# Shaping a minibinder for a Bacillus DinB superfamily protein

A histidine stands out from one helix of the target, a DinB superfamily protein from Bacillus, offering a ring that can both pack against side chains and form hydrogen bonds. A 93-residue minibinder meets it with two helices. The structures here are computed, and the effects on binding, however believable, are predictions rather than measurements.

Target sequence: MKNSTHSVIGELNQLIAFVNSLDVVSKKIFFSPIYEGKWSPAAIIAHFMYWDRYILEERFEGMMNGELLQKSNMNVDNMNRLAKEYAHSGINKVQLIQEVCKTRQRLFDLLVDRNLGITFKIGSNEMTVNEYFKGMVEHDNHHIKQIMEFLKLVGNKI

Starting binder: MPYEQLTQEQMEEIYRAFRRAVEALEREAARSGGMSREELRALLRRARDLAFEIDDFIDLFPPPSVFDMRPFYRLTDRLYDVINLVEERLEAQ

Modelled complex:
């Protein structure tokens, strides 16, 4: 690794600590929608896992090789639905937390010694691998805020 | 997929529409000190519904995306501030 990329890599890893901290949340709350018609904390963290796996399996090699990646033909709604269904499939809280953290850990491990200054393209957009994962961190933080707001509401009312 | 074919201009137009709706709720929240409990509950519901709608839109554009979604994340942050303010006023009654 030739440059300092500690901030984006460290930030990706922050998700692991957050997801592990959800172990203190009761099963009932963990699997309850954060608002009527919305995802539960379980569904939100499964969403992280499903998109991490997509990146690992479909995007990572091409990104690190500086390739032109096609705009996804992926059905986003279907992927998000599958993640929600998995979260509510009967998997227990501890198992789901472990699987989510393991998947993010795998992504972190692949990045820790890599040149994140490599440029690649998605459609007509050009970006560095560092910029791409910074966007992922911002997306993580958005969902973390959703969960934290929910837990504040429920904790105040229990 | 309609969202896969959005242009940058169409995305900006959607952002502006959401921003106007958020600003309207912020103005209502700023003057909510005189609202009844029923009015506060209605305002809270509307703020949560808008946050729900923006979150549904955000979820159509997971990273990596050709669109900069940060402005939309910031709109939801503003709505959480509205929600927290209205909840504090309800608790004070």
């Amino acid at each position: 690794m030739k440059n300092s990329t500690h901030s984006v890599i460290g930030e990706l890893n922050q998700l692991i600590a957050f997801v592990n901290s959800l172990d203190v949340v009761s099963k009932k709350i963990f699997f309850s929608p954060i608002y009527e018609g919305k995802w539960s904390p379980a569904a939100i963290i499964a969403h992280f896992m499903y998109w991490d796996r997509y990146i690992l399996e479909e995007r990572f090699e091409g990104m690190m090789n500086g390739e032109l990646l096609q705009k996804s033909n992926m059905n986003v709604d279907n992927m998000n639905r599958l993640a929600k269904e998995y979260a509510h499939s009967g998997i227990n809280k501890v198992q789901l937390i472990q699987e989510v953290c393991k998947t993010r850990q795998r992504l972190f491990d692949l990045l820790v010694d890599r040149n994140l200054g490599i440029t690649f393209k998605i459609g007509s957009n050009e970006m560095t691998v560092n910029e791409y994962f910074k966007g992922m961190v911002e997306h993580d933080n958005h969902h973390i805020k959703q969960i934290m707001e929910f837990l504040k509401l429920v904790g105040n009312k229990i | 997929m309609p969202y896969e074919q959005l242009t940058q201009e169409q995305m900006e137009e959607i952002y502006r529409a959401f921003r106007r709706a958020v600003e309207a709720l912020e103005r209502e929240a700023a003057r909510s000190g005189g609202m009844s409990r029923e009015e506060l509950r209605a305002l809270l519901r509307r703020a949560r519904d808008l946050a729900f709608e923006i979150d549904d839109f955000i979820d159509l554009f997971p990273p990596p995306s050709v669109f900069d979604m940060r402005p939309f994340y910031r709109l939801t942050d503003r709505l959480y501030d509205v929600i927290n303010l209205v909840e504090e006023r309800l608790e004070a009654q």

That histidine is target H142. Each mutant is made from, and compared with, the current lead, meaning the best design so far.

## Helix 2 and its neighbours

Problem: What does I58->V do in the binder's helix 2?

Solution: It is predicted to diminish binding, so the starting design remains the current lead. I58 rests against target H142. Valine is one carbon smaller and may fill that space less well, but the mutant cannot be placed reliably, so its contacts are unknown.

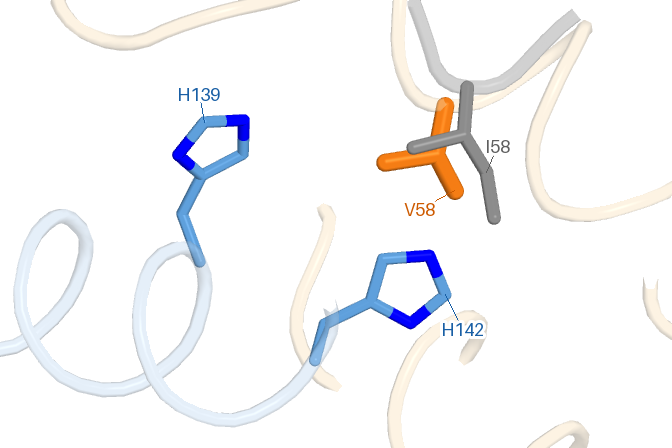
I58->V beside target H139 and H142, with the old side chain gray, the new one orange and target residues blue. Here and below, any dashes link polar atoms that lie close in one sampled model; only those that persist from model to model count as bonds in the text.

Problem: How does R48->Q, earlier in the same helix, fare?

Solution: This mutant is predicted to bind more tightly and becomes the current lead. Arginine sits near another positive charge, target K157, whereas neutral glutamine lies against target Y35. Less repulsion and the new packing probably both help. Elsewhere, contacts form with target M127 and L153, while those from binder D59 to target W39 and N80 disappear.

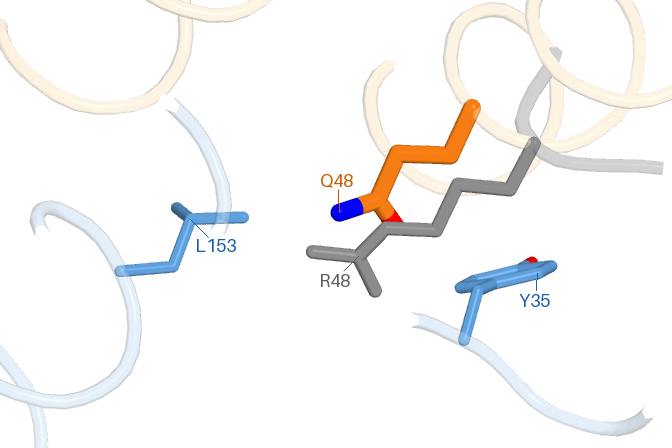
R48->Q with target Y35 and L153.

Problem: What follows from L60->Y at the end of helix 2?

Solution: Predicted binding is about the same, and leucine stays. L60 has no consistent partner, while tyrosine reaches target D77, and binder D59 recovers its contacts. The added contacts bring no clear advantage.

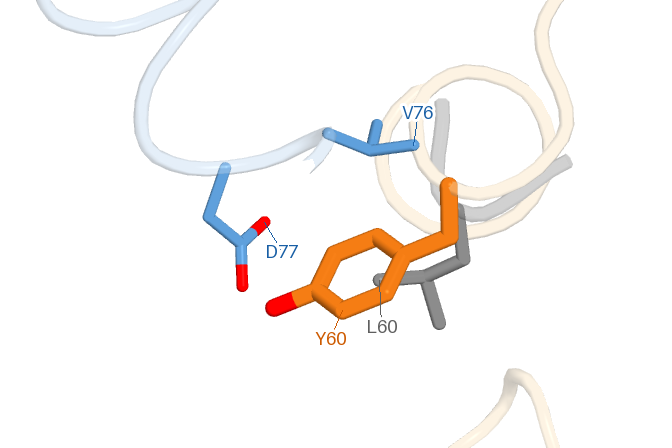
L60->Y near target V76 and D77.

Problem: Does R45->N, toward the other end of helix 2, matter?

Solution: The change is predicted to be harmful and is dropped. Both side chains only graze target Y35, so the contacts do not explain the result. Arginine's positive charge may contribute at a distance.

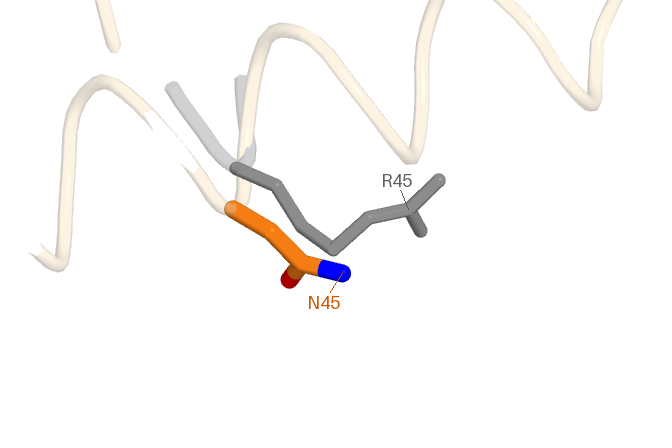
R45->N, with no target residue near enough to draw.

## The face of helix 3

Problem: What happens with R70->K, which keeps a positive charge in helix 3?

Solution: It is predicted to be harmless but offers no gain, so arginine stays. Arginine forms a salt bridge with target E138; lysine still touches that residue but loses the bridge. The pairing may be dispensable, although a new bridge from binder R45 to target E36 could be compensating.

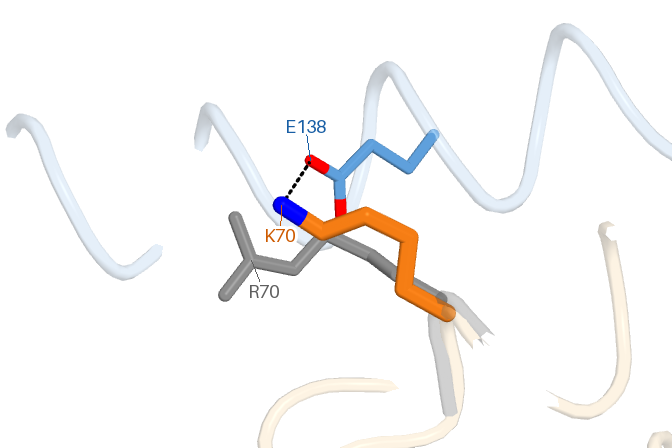
R70->K beside target E138.

Problem: How does the complex respond to Y73->D, one turn along?

Solution: This change is predicted to destabilize the complex severely and is not kept. Tyrosine spreads across target E138, H139 and H142. The mutant has no dependable modelled position, but aspartate presumably gives up that broad surface while bringing a negative charge near E138.

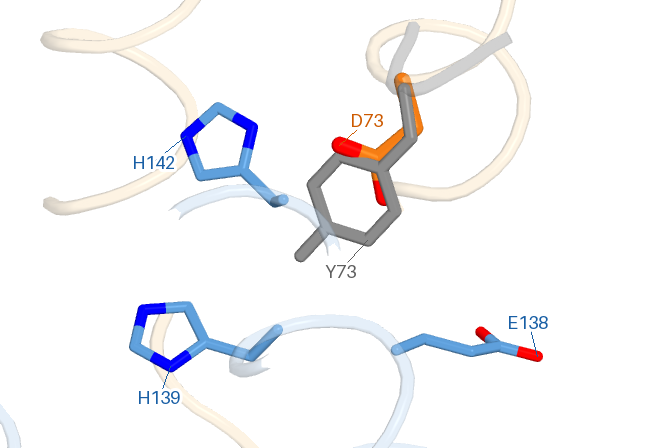
Y73->D with target E138, H139 and H142.

Problem: And Y73->L, with a hydrophobic side chain at the same position?

Solution: The mutant is predicted to bind far more weakly, so tyrosine remains. Leucine reaches target E138 and H142 but misses H139, and binder I58 loses its contact with H142. Since a charged and a nonpolar replacement both do badly, the size and shape of the aromatic side chain probably matter.

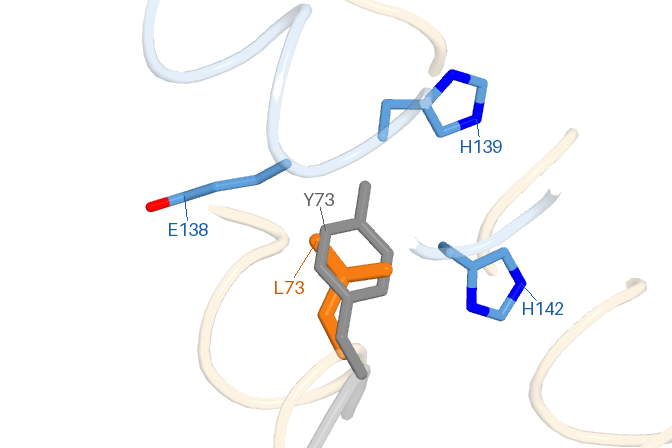
Y73->L with target E138, H139 and H142.

## Along helix 2

Problem: What is the effect of D55->Q in helix 2?

Solution: It is predicted to boost binding greatly, and this mutant becomes the current lead. Aspartate makes a salt bridge with target K38 and hydrogen bonds with H142 and Q146. Glutamine keeps only the H142 bond but nestles against both H142 and Q146, suggesting that a longer, neutral side chain fits better. Binder D59 also regains target W39 and N80, while binder D77 loses its bridge to target K145.

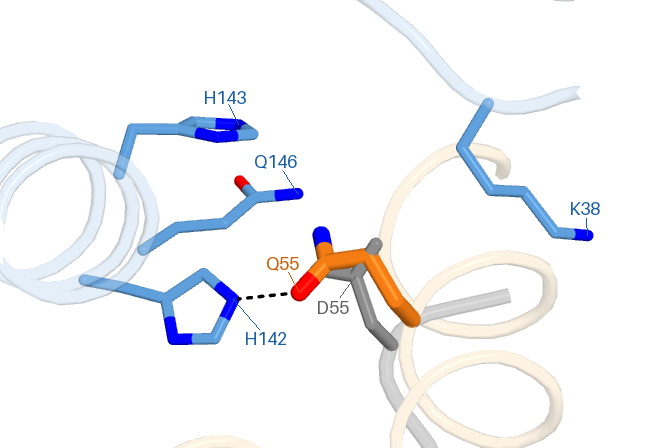
D55->Q among target K38, H142, H143 and Q146.

Problem: What comes of L60->V at the helix's end?

Solution: It is predicted to be very harmful, and leucine is retained. Either residue merely brushes target V76 and D77, so contacts offer no explanation. One possibility is that valine, which branches right beside the backbone, strains the turn into the following loop.

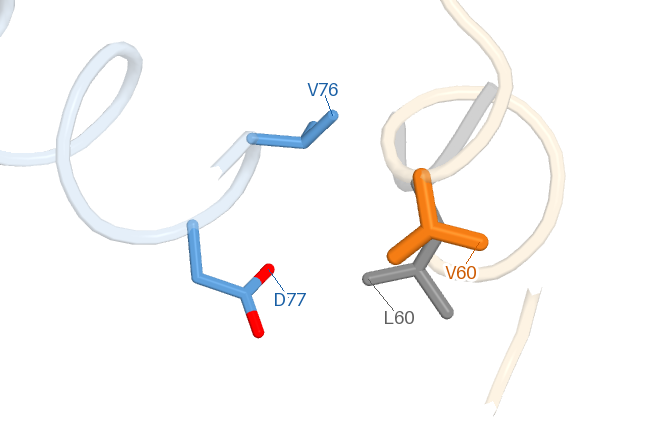
L60->V near target V76 and D77.

Problem: How does R45->M, a long but uncharged replacement, perform?

Solution: The change is predicted to diminish binding sharply and is set aside. In the current lead, R45 donates a hydrogen bond to target Y35, which methionine only skims. Together with the asparagine result, this suggests that the position needs arginine's charged, hydrogen-bonding tip, and that length alone is insufficient.

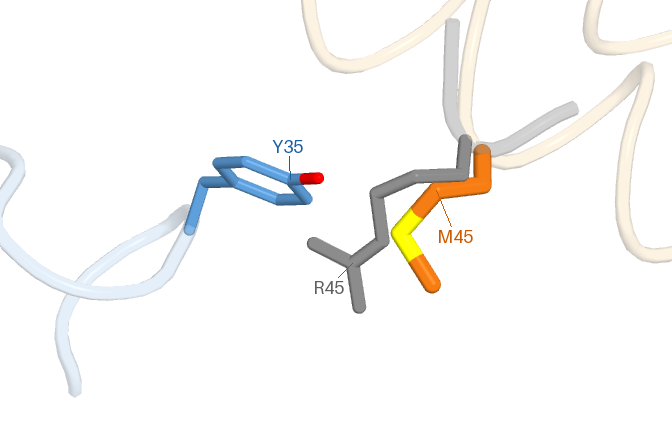
R45->M beside target Y35.

## The edges of the interface

Problem: What do Q5->D, in the binder's opening loop, and E87->V, in helix 3, do together?

Solution: The pair is predicted to stabilize the complex, and both join the current lead. Position 5 has no lasting target contact before or after, and position 87 stays only lightly in touch with target L153. Valine might suit that nonpolar neighbour, but the contacts do not account for the gain, and neither change can be credited alone.

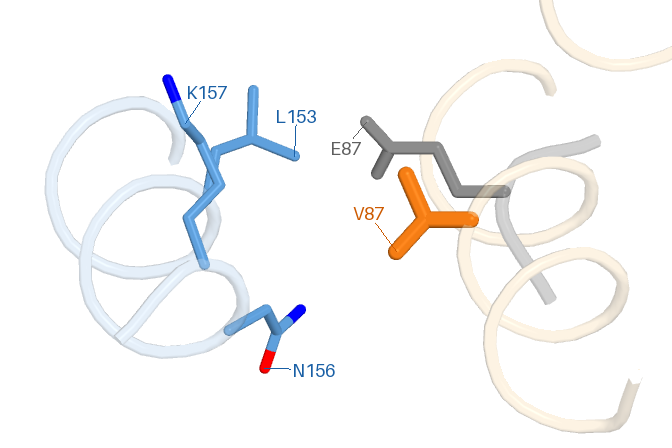
E87->V near target L153, N156 and K157.

Problem: What if L60->G removes the side chain at the end of helix 2?

Solution: This is predicted to be helpful, and glycine is carried forward. Leucine's faint contact with target V76 and D77 shrinks to V76 alone. Elsewhere, binder E4 gains packing and a backbone hydrogen bond with target K71, and binder P63 shifts from target G135 and M136 to W51. Glycine may let the adjoining loop settle differently. A backbone effect would also fit the tolerance of tyrosine and the cost of valine.

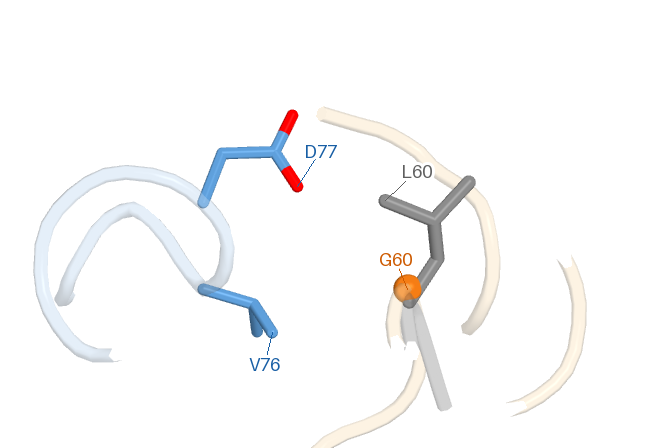
L60->G near target V76 and D77.

## Along helix 3

Problem: Does E91->F, near the binder's C-terminus, make a difference?

Solution: It is predicted to leave binding much as it is, so glutamate stays. Phenylalanine settles against target N156, which glutamate hardly reaches. A ring laid on a polar residue at the rim probably earns little.

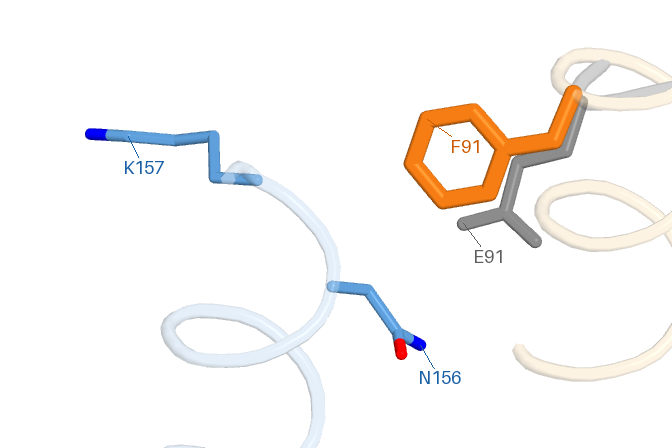
E91->F near target N156 and K157.

Problem: What about the binder change D77->N, which removes a charge in mid-helix?

Solution: The change is predicted to be neutral and is not adopted. In the current lead, binder D77 makes only glancing contact with target K145, as does asparagine. There is apparently no salt bridge left to lose.

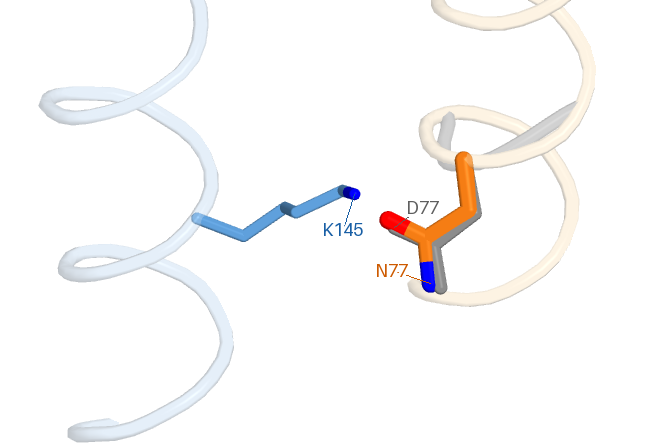
Binder D77->N beside target K145.

Problem: How does R70->N, near the start of helix 3, turn out?

Solution: The mutant is predicted to bind about equally well, and the current lead stands. Asparagine stays against target E138 and replaces the salt bridge with a hydrogen bond. As with lysine, a polar contact seems to be enough.

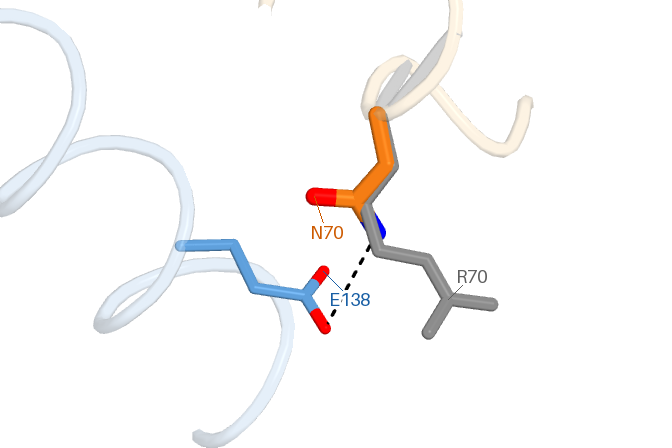
R70->N beside target E138.

## The whole interface

The best design carries Q5->D, R48->Q, D55->Q, L60->G and E87->V. It is predicted to bind far more tightly than the start, and its interface is modelled with confidence.

Final binder: MPYEDLTQEQMEEIYRAFRRAVEALEREAARSGGMSREELRALLRRAQDLAFEIQDFIDGFPPPSVFDMRPFYRLTDRLYDVINLVVERLEAQ

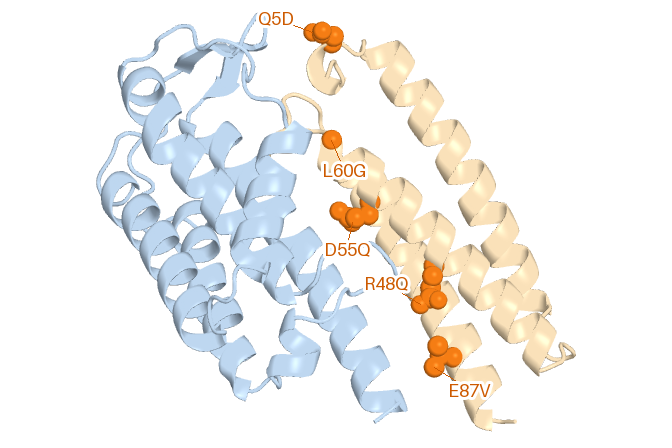
The final complex, with the target pale blue, the binder pale orange and side chains that differ from the start as orange spheres.

The predictions favor a binder that closely surrounds target H142, with tyrosine at 73, isoleucine at 58 and a glutamine at 55 that both packs and hydrogen bonds. Around target Y35, they favor arginine at binder position 45 and neutral glutamine at 48. Binder F52, D56, D59, Y80 and prolines 62 to 64 also form part of the modelled interface, though no mutant tests them.

Glycine is the preferred residue among those tried at binder position 60, while positions 70, 77 and 91 tolerate their replacements. The predictions argue against removing the ring at 73, trimming 58 to valine, placing valine at 60, giving up arginine at 45, or putting a positive charge at 48 near target K157.